Biochemist: The target is a DUF4160 domain-containing protein from the Terrabacteria group, and the binder is a nanobody.

Target sequence: MKVMLKEYSWKGVFILPEISLFFGIRITINYSYHMPPHFHAEYNGDRALIDIMDVKVLKGMLPKRQLKLVLAWAELHKDELIQNWELSRSHERLNKISPLS

Starting nanobody: QLQLVESGGGLVQPGGSLRLSCEASGSTISRYLMAWYRQAPGKQRELVAWIFRGGIEFYADSVKGRFTISRDNAKNTVYLQMNSLRPEDTAIYYCAAIEVRGGEQVHHWGKGTPVTVSS

Co-folded model of the target and the binder:
């Protein structure tokens, strides 16, 4: 299933499409040319930016258990994450990526 | 081509220990996310532990602190050291190798090795 990348500005709030969800962790991509390829992981209000190429935290934090899951998932799906980064750069629809199970 | 063969299961008393082995052939385990799952009678198969290609380990809450997963890429083998065993650990234990094909996770399963924890 493909996800249309779309930014909504409603009362100053942007909603990014979810590309995966597992163990309560929400994964999104928001392209920024000032940063290396990365994705966002959010859990219970905590948020981290994860480097796709090096599979490491760039900014923010998650609890240790959730971070292990995110890093493991990212390592497993690195190729799909790289593809989604390039789709985001080109303003194209992102692909859903299989959650951990 | 990839085949997984578990061994080391058996009957053990509560509080005892067992070490399970999973020997792979047909491919190298270094390419996979390796895991142990278990299935008790009448229940769904559940995760016990993952060991990722980069060496990160993840454990189900029910076994954390008692079980240790490890891999030996040179022997093409994954291990599960099970300490402080409880009757609720009784299950068939399955080795698994996980990869991505076409964007989807694919599990390759071993045949399983039974573990019984009983007096």
């Amino acid at each position: 299933m493909k996800v249309m990348l779309k930014e909504y500005s409603w009362k100053g709030v942007f909603i990014l499409p979810e590309i995966s969800l597992f163990f309560g962790i929400r994964i999104t991509i928001n392209y920024s040319y000032h940063m290396p390829p990365h994705f966002h992981a959010e859990y219970n209000g905590d948020r981290a930016l994860i480097d796709i190429m090096d599979v490491k935290v760039l900014k923010g934090m998650l609890p240790k258990r959730q971070l292990k899951l995110v890093l493991a998932w990212a390592e497993l799906h690195k190729d799909e994450l790289i593809q989604n980064w390039e789709l985001s750069r080109s303003h194209e629809r992102l692909n859903k990526i299989s959650p951990l199970s | 081509q990839l085949q997984l063969v578990e061994s080391g299961g058996g009957l053990v008393q509560p509080g005892g220990s067992l070490r399970l082995s999973c020997e792979a052939s047909g491919s190298t385990i270094s390419r996979y996310l390796m895991a142990w799952y278990r299935q008790a009678p009448g229940k769904q198969r559940e995760l016990v532990a993952w060991i990722f290609r980069g060496g990160i380990e993840f454990y189900a809450d029910s076994v954390k602190g008692r079980f240790t997963i490890s891999r030996d890429n040179a022997k093409n083998t994954v291990y599960l050291q099970m300490n402080s065993l409880r009757p609720e650990d009784t299950a068939i234990y399955y080795c698994a190798a996980i990869e991505v094909r076409g964007g989807e996770q694919v599990h390759h399963w071993g045949k399983g090795t039974p573990v019984t924890v009983s007096s």

Where is the binding site?

Structural biologist: It covers helical target residues from R65 onward, plus loop residues at F23 and around L100. The nanobody's CDR2 lies along R65 to E75, while CDR3 meets the target's L76, H77 and S98. Numbering is sequential along each chain, with no antibody scheme. All structures and binding effects here are computed, not measured.

Biochemist: Does G54S in the nanobody favour or disfavour binding?

Structural biologist: It favours predicted binding, and this design becomes the current lead. Glycine and serine at this CDR2 position make the same backbone hydrogen bond to target E75, so the contacts don't explain the gain.

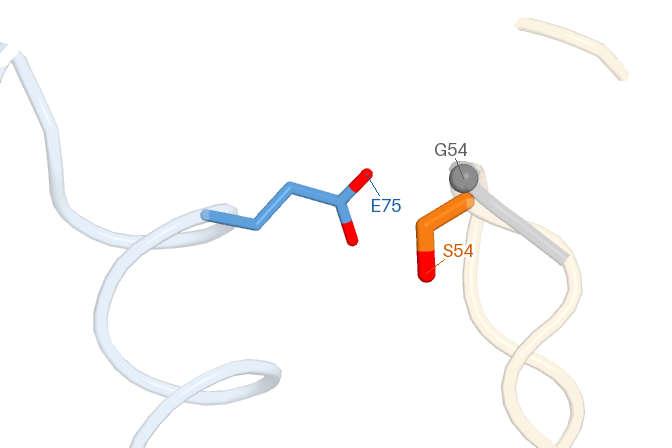
G54S beside target E75, with the old side chain gray, the new one orange and target residues blue. Dashes in these pictures mark polar contacts in a single prediction; the discussion ignores those that don't recur across predictions.

Biochemist: What does adding F52S do to affinity?

Structural biologist: It raises predicted affinity, so the current lead now carries both serines. Phenylalanine rests against target A72, whereas serine hydrogen-bonds to target E75. The binder's R53 and S54 also gain bonds to E75, and its L33 reaches target L76, though its W50 loses target F23. A small polar residue may let the loop settle around the carboxylate.

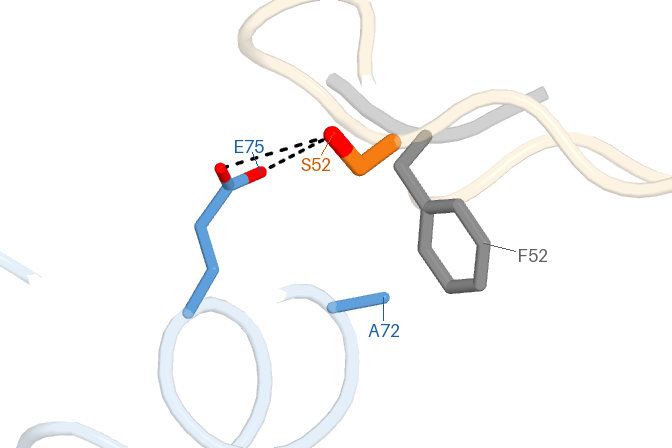
F52S with target A72 and E75.

Biochemist: Does E57D/F58M give better affinity than the current lead has?

Structural biologist: No, poorer predicted affinity. E57 only grazes target K68, while aspartate forms a salt bridge and a backbone hydrogen bond with it. Methionine keeps phenylalanine's packing against target R65 and L69 and adds K68. Elsewhere, binder S52 gains target A72, but binder L33 loses target L76. The added contacts don't pay off, and neither swap can be singled out.

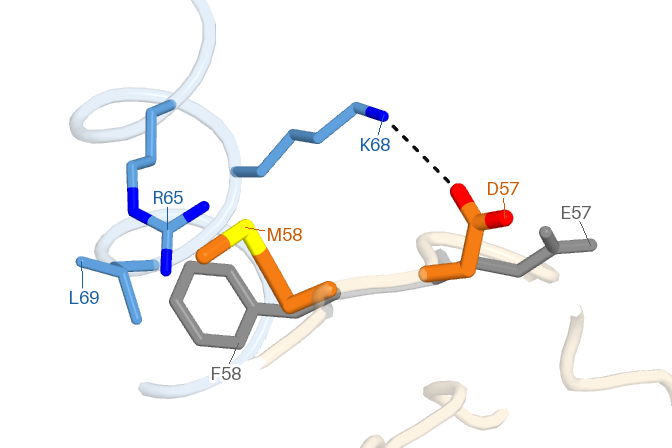
E57D/F58M with target R65, K68 and L69.

Biochemist: What's S52Y/F58Y likely to do to binding?

Structural biologist: Likely diminish it greatly, with no reliable binding arrangement predicted. In the current lead, S52 bonds to target E75 and F58 lies against target R65 and L69. Tyrosine could crowd either spot.

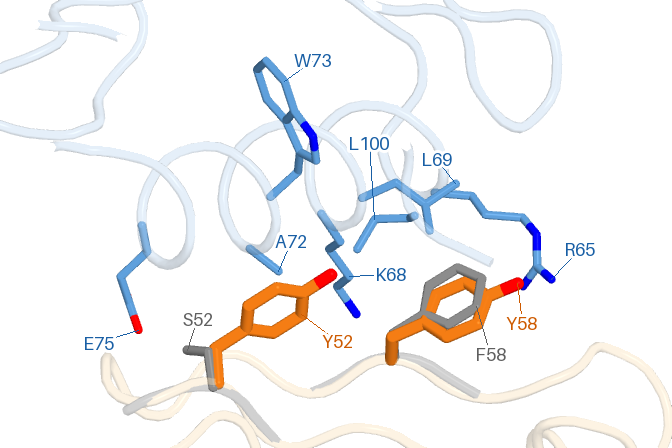
S52Y/F58Y laid onto the earlier design's pose, with target R65, K68, L69, A72 and E75.

Biochemist: Is S52R/I56L better, worse or the same as the current lead?

Structural biologist: Far worse in the prediction, and its placement is uncertain. Arginine is much longer than the serine that bonds to target E75, and leucine shifts the branch of a side chain nestled against target K68 and L71. Either might spoil the fit.

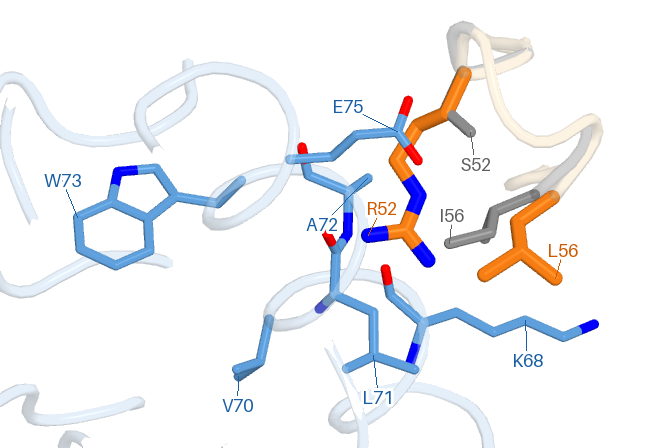
S52R/I56L laid onto the earlier design's pose, with target K68, L71, A72 and E75.

Biochemist: Does the R53G design bind more tightly than the current lead?

Structural biologist: No, it is expected to bind about as tightly, and the swap isn't kept. Glycine retains the backbone hydrogen bond to target E75 but loses arginine's bond to that residue's backbone, while binder I56 picks up target A72. The arginine side chain seems dispensable.

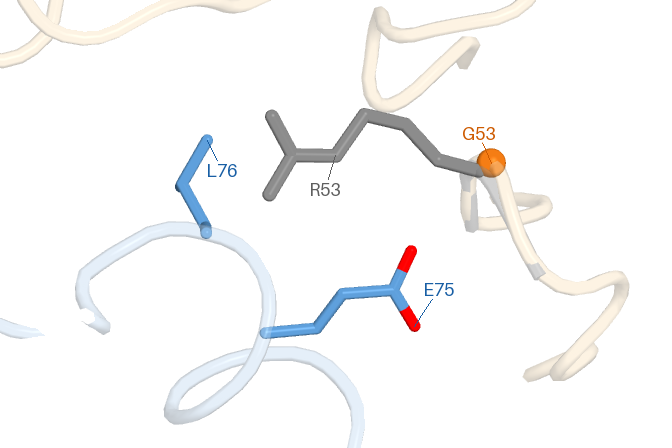
R53G with target E75 and L76.

Biochemist: Does Q105E, in CDR3, favour or disfavour binding?

Structural biologist: It strongly disfavours predicted binding. Glutamine sits against target L76, H77 and S98, hydrogen-bonding to H77 and the backbone of S98 and P99. Glutamate yields no trustworthy complex. Its shape is similar, so the trouble may be a charge buried near backbone carbonyls.

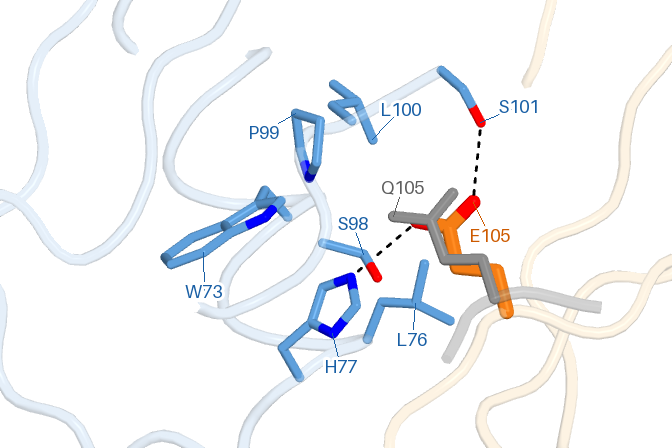
Q105E with target L76, H77, S98 and P99.

Biochemist: And what does Q105R do to affinity?

Structural biologist: It sharply reduces computed affinity, again without a dependable structure. Arginine can donate hydrogen bonds as glutamine does, but it is longer and charged. The space between target H77 and S98 appears to suit neither charge.

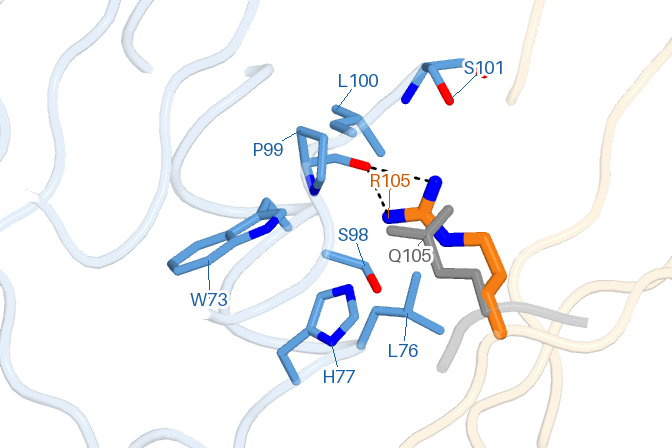
Q105R with target L76, H77, S98 and P99.

Biochemist: Does S52G/F58S improve on the current lead's affinity?

Structural biologist: No, predicted affinity is much poorer, and the binder has no clear placement. The swaps remove both the hydroxyl that bonds to target E75 and the ring that covers target R65 and L69. Either loss could matter.

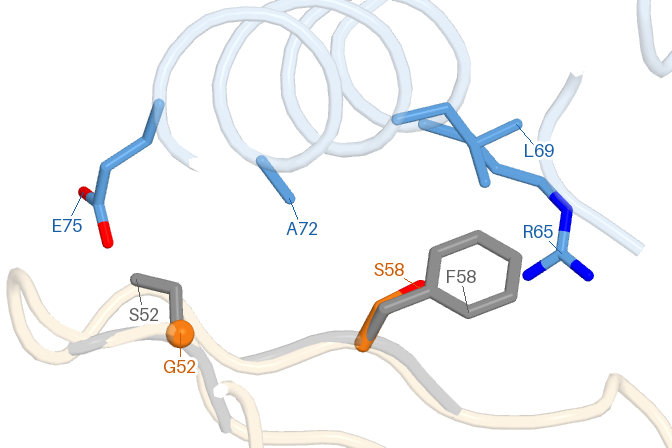
S52G/F58S laid onto the earlier design's pose, with target R65, L69, A72 and E75.

Biochemist: What's Y59W likely to do?

Structural biologist: Likely nothing to predicted binding, so the current lead stands. Both residues reach target R65 through a backbone hydrogen bond, which needs no particular ring. Binder I56 gains target A72, while binder L33 loses target L76.

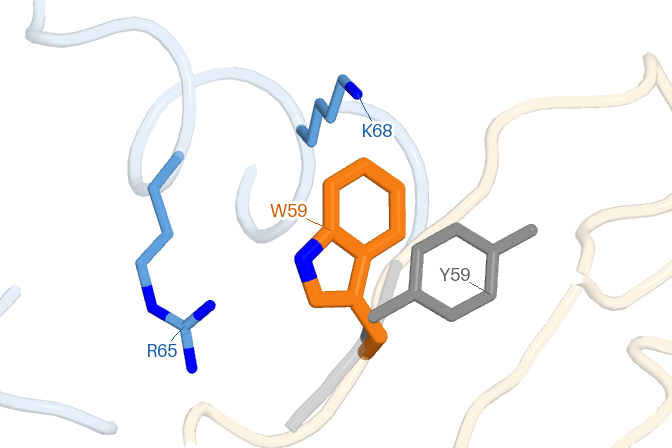
Y59W with target R65 and K68.

Biochemist: Is I56M/Q105H better, worse or the same?

Structural biologist: Far worse, as modelled, with no credible complex to inspect. Flexible methionine replaces the branched isoleucine against target K68 and L71, and a ring replaces the amide that bonds to target H77. Their effects can't be separated.

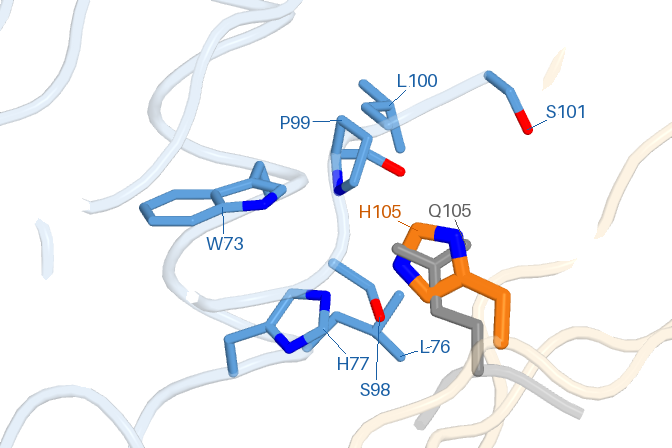
Q105H with target L76, H77, S98 and P99.

Biochemist: With F58Y alone, does the nanobody bind more tightly?

Structural biologist: No, it is predicted to bind far less tightly, and its position is unresolved. Only a hydroxyl is added to the ring lying against target R65 and L69, perhaps where it lacks room or a bonding partner. This swap could therefore account for the S52Y/F58Y result, leaving S52Y's own effect unknown.

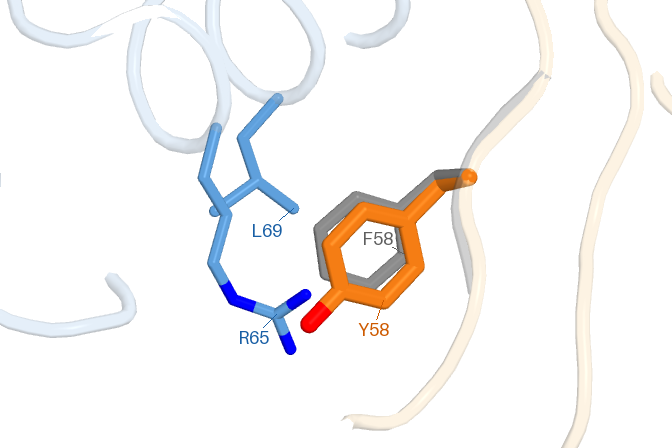
F58Y laid onto the earlier design's pose, with target R65 and L69.

Biochemist: Does V100A favour or disfavour binding?

Structural biologist: It does neither in the prediction, so valine stays. Alanine still touches target L76 and H77, suggesting that valine's extra methyl groups add little. Binder G103 gains backbone hydrogen bonds to target E80 and S98 without a net benefit.

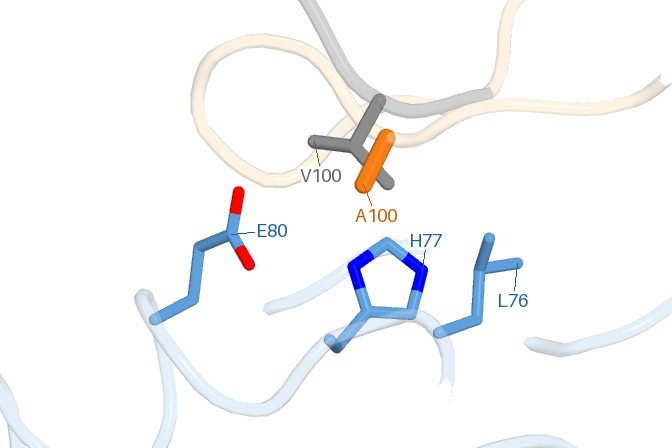
V100A with target L76, H77 and E80.

Biochemist: What does Y59F do to affinity?

Structural biologist: It leaves computed affinity about where it is, and isn't carried forward. The backbone bond to target R65 persists without tyrosine's hydroxyl. As with tryptophan, the main chain seems to do the work.

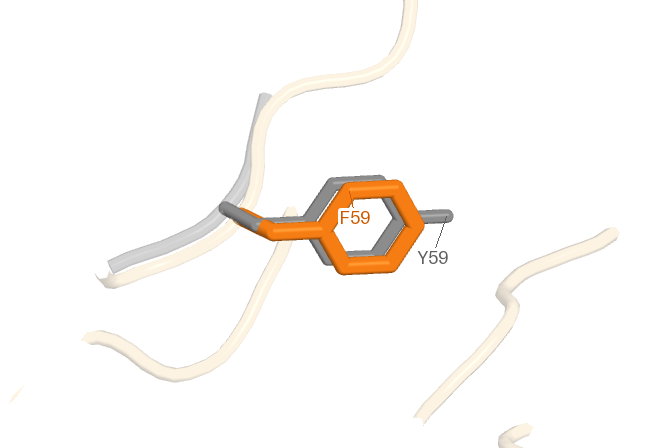
Y59F, with no target residue close enough to be drawn.

Biochemist: Does F58I/Q105P give better affinity than the current lead has?

Structural biologist: Yes, far better predicted affinity, and it becomes the current lead. Isoleucine packs against target K68 and L69, where phenylalanine meets R65 and L69. Proline keeps contact with target S98 but gives up glutamine's hydrogen bonds and its contacts with L76 and H77. Binder W50 gains target F23 and S101, and binder S52 gains target A72, while binder E104 loses its bond to S98. Compact nonpolar residues may seat the binder better, and proline may stiffen CDR3, but neither swap can take the credit alone.

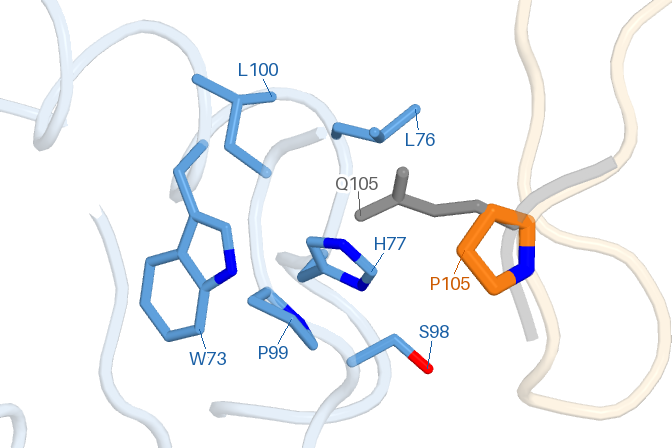
Q105P with target L76, H77, S98 and P99.

Biochemist: What's S52L/E104V likely to do on that background?

Structural biologist: Likely diminish binding greatly, and no convincing complex is predicted. Leucine is bulkier than the serine next to target A72 and can't reproduce its bond to target E75. Binder E104 only brushes target S98, which makes position 52 the more natural suspect, though this pair doesn't prove it.

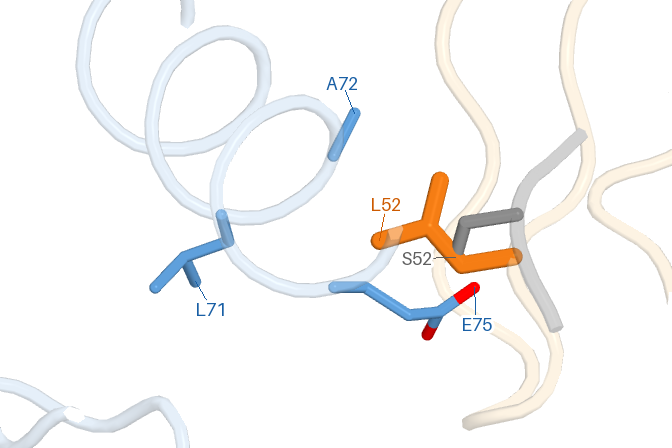
S52L with target L71, A72 and E75.

Biochemist: Is I56P better, worse or the same as the current lead?

Structural biologist: Far worse for modelled binding. Isoleucine leans on target K68 and L71, whereas proline makes no lasting contact. Binder S52 also loses its hydrogen bond to target E75, although binder R53 now rests against that glutamate. Proline probably both removes packing and distorts CDR2.

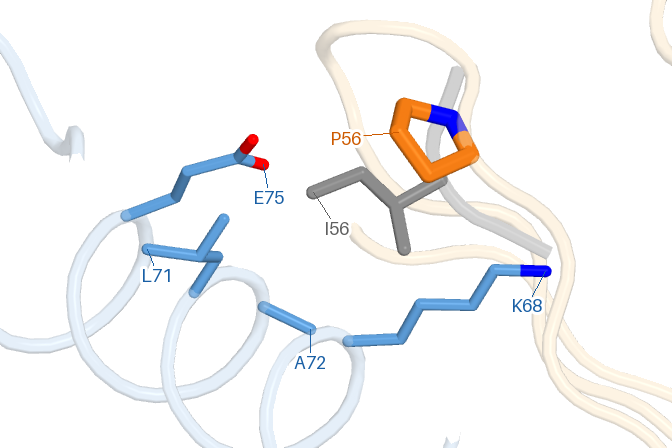
I56P with target K68, L71, A72 and E75.

Biochemist: Does the S52T/R53P design bind more tightly?

Structural biologist: No, less tightly by prediction. Threonine keeps serine's contacts with target A72 and E75 and adds packing against E75, and binder E57 gains a backbone bond to target K68. Proline, however, loses both of arginine's hydrogen bonds with E75. Since glycine is tolerated at 53, proline's missing backbone NH or its rigidity is a plausible cause, but threonine may contribute.

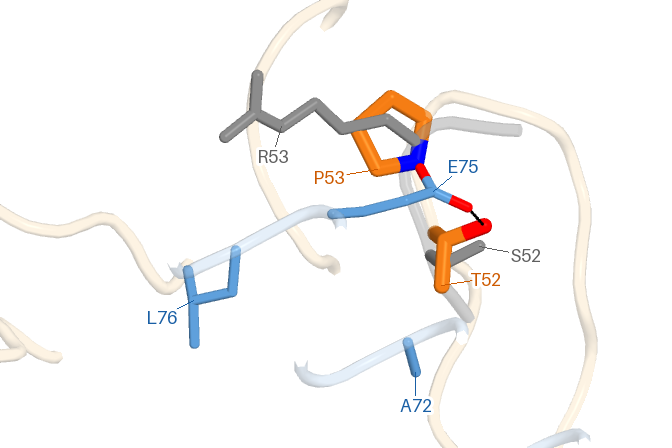
S52T/R53P with target A72, E75 and L76.

Biochemist: Does W50T favour or disfavour binding?

Structural biologist: It heavily disfavours predicted binding. Tryptophan spans target F23, L69, L100 and S101. With threonine, the nanobody docks differently and position 50 meets target Q83 instead. A small side chain presumably can't cover that largely hydrophobic patch.

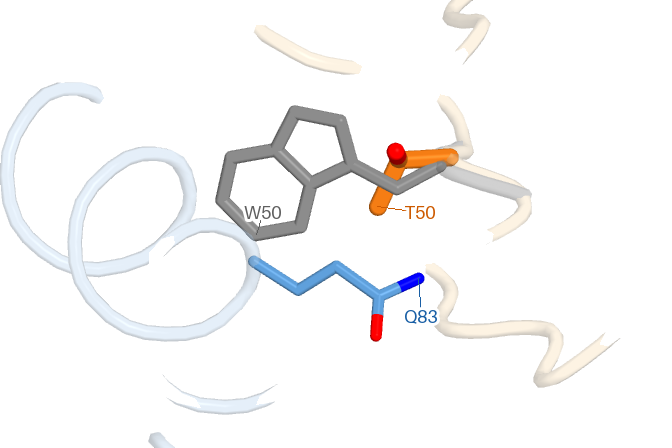
W50T with target Q83, the old binder laid onto the new pose.

Biochemist: Which design is best overall?

Structural biologist: The one carrying F52S/G54S/F58I/Q105P. It is predicted to bind far better than the start, with a confidently modelled interface.

Its sequence: QLQLVESGGGLVQPGGSLRLSCEASGSTISRYLMAWYRQAPGKQRELVAWISRSGIEIYADSVKGRFTISRDNAKNTVYLQMNSLRPEDTAIYYCAAIEVRGGEPVHHWGKGTPVTVSS

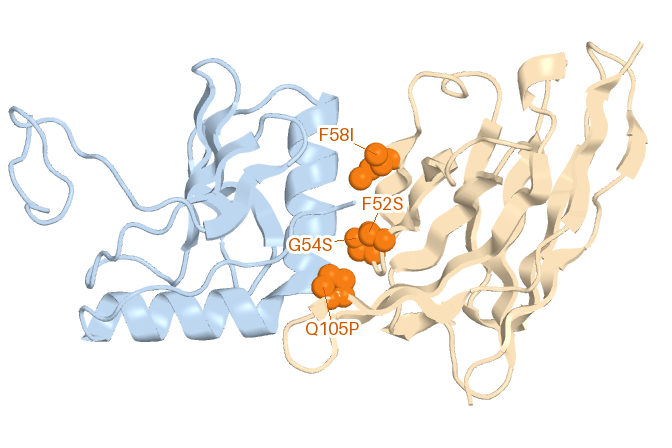
The whole final complex, with the target pale blue, the binder pale orange and the side chains that differ from the start as orange spheres.

Biochemist: So what does this target want from a binder?

Structural biologist: The predictions favour hydrophobic packing beside a cluster of hydrogen bonds. The binder's large W50 bridges the target's helical L69 and its loops, while branched I56 and I58 cover target K68, L69 and L71. Small serines at binder positions 52 and 54, with the backbone at 53, surround target E75. The binder's L33, I98 and V100 meet target L76, and its P105, favoured together with I58, rests on target S98.

The binder tolerates glycine at 53, other aromatics at 59 and alanine at 100, at least before F58I/Q105P is added. The predictions argue against shrinking W50 to threonine, proline at 56, tyrosine at 58 and either charge at 105. Bulk at 52 and proline at 53 also look unfavourable, though that evidence comes mostly from paired swaps.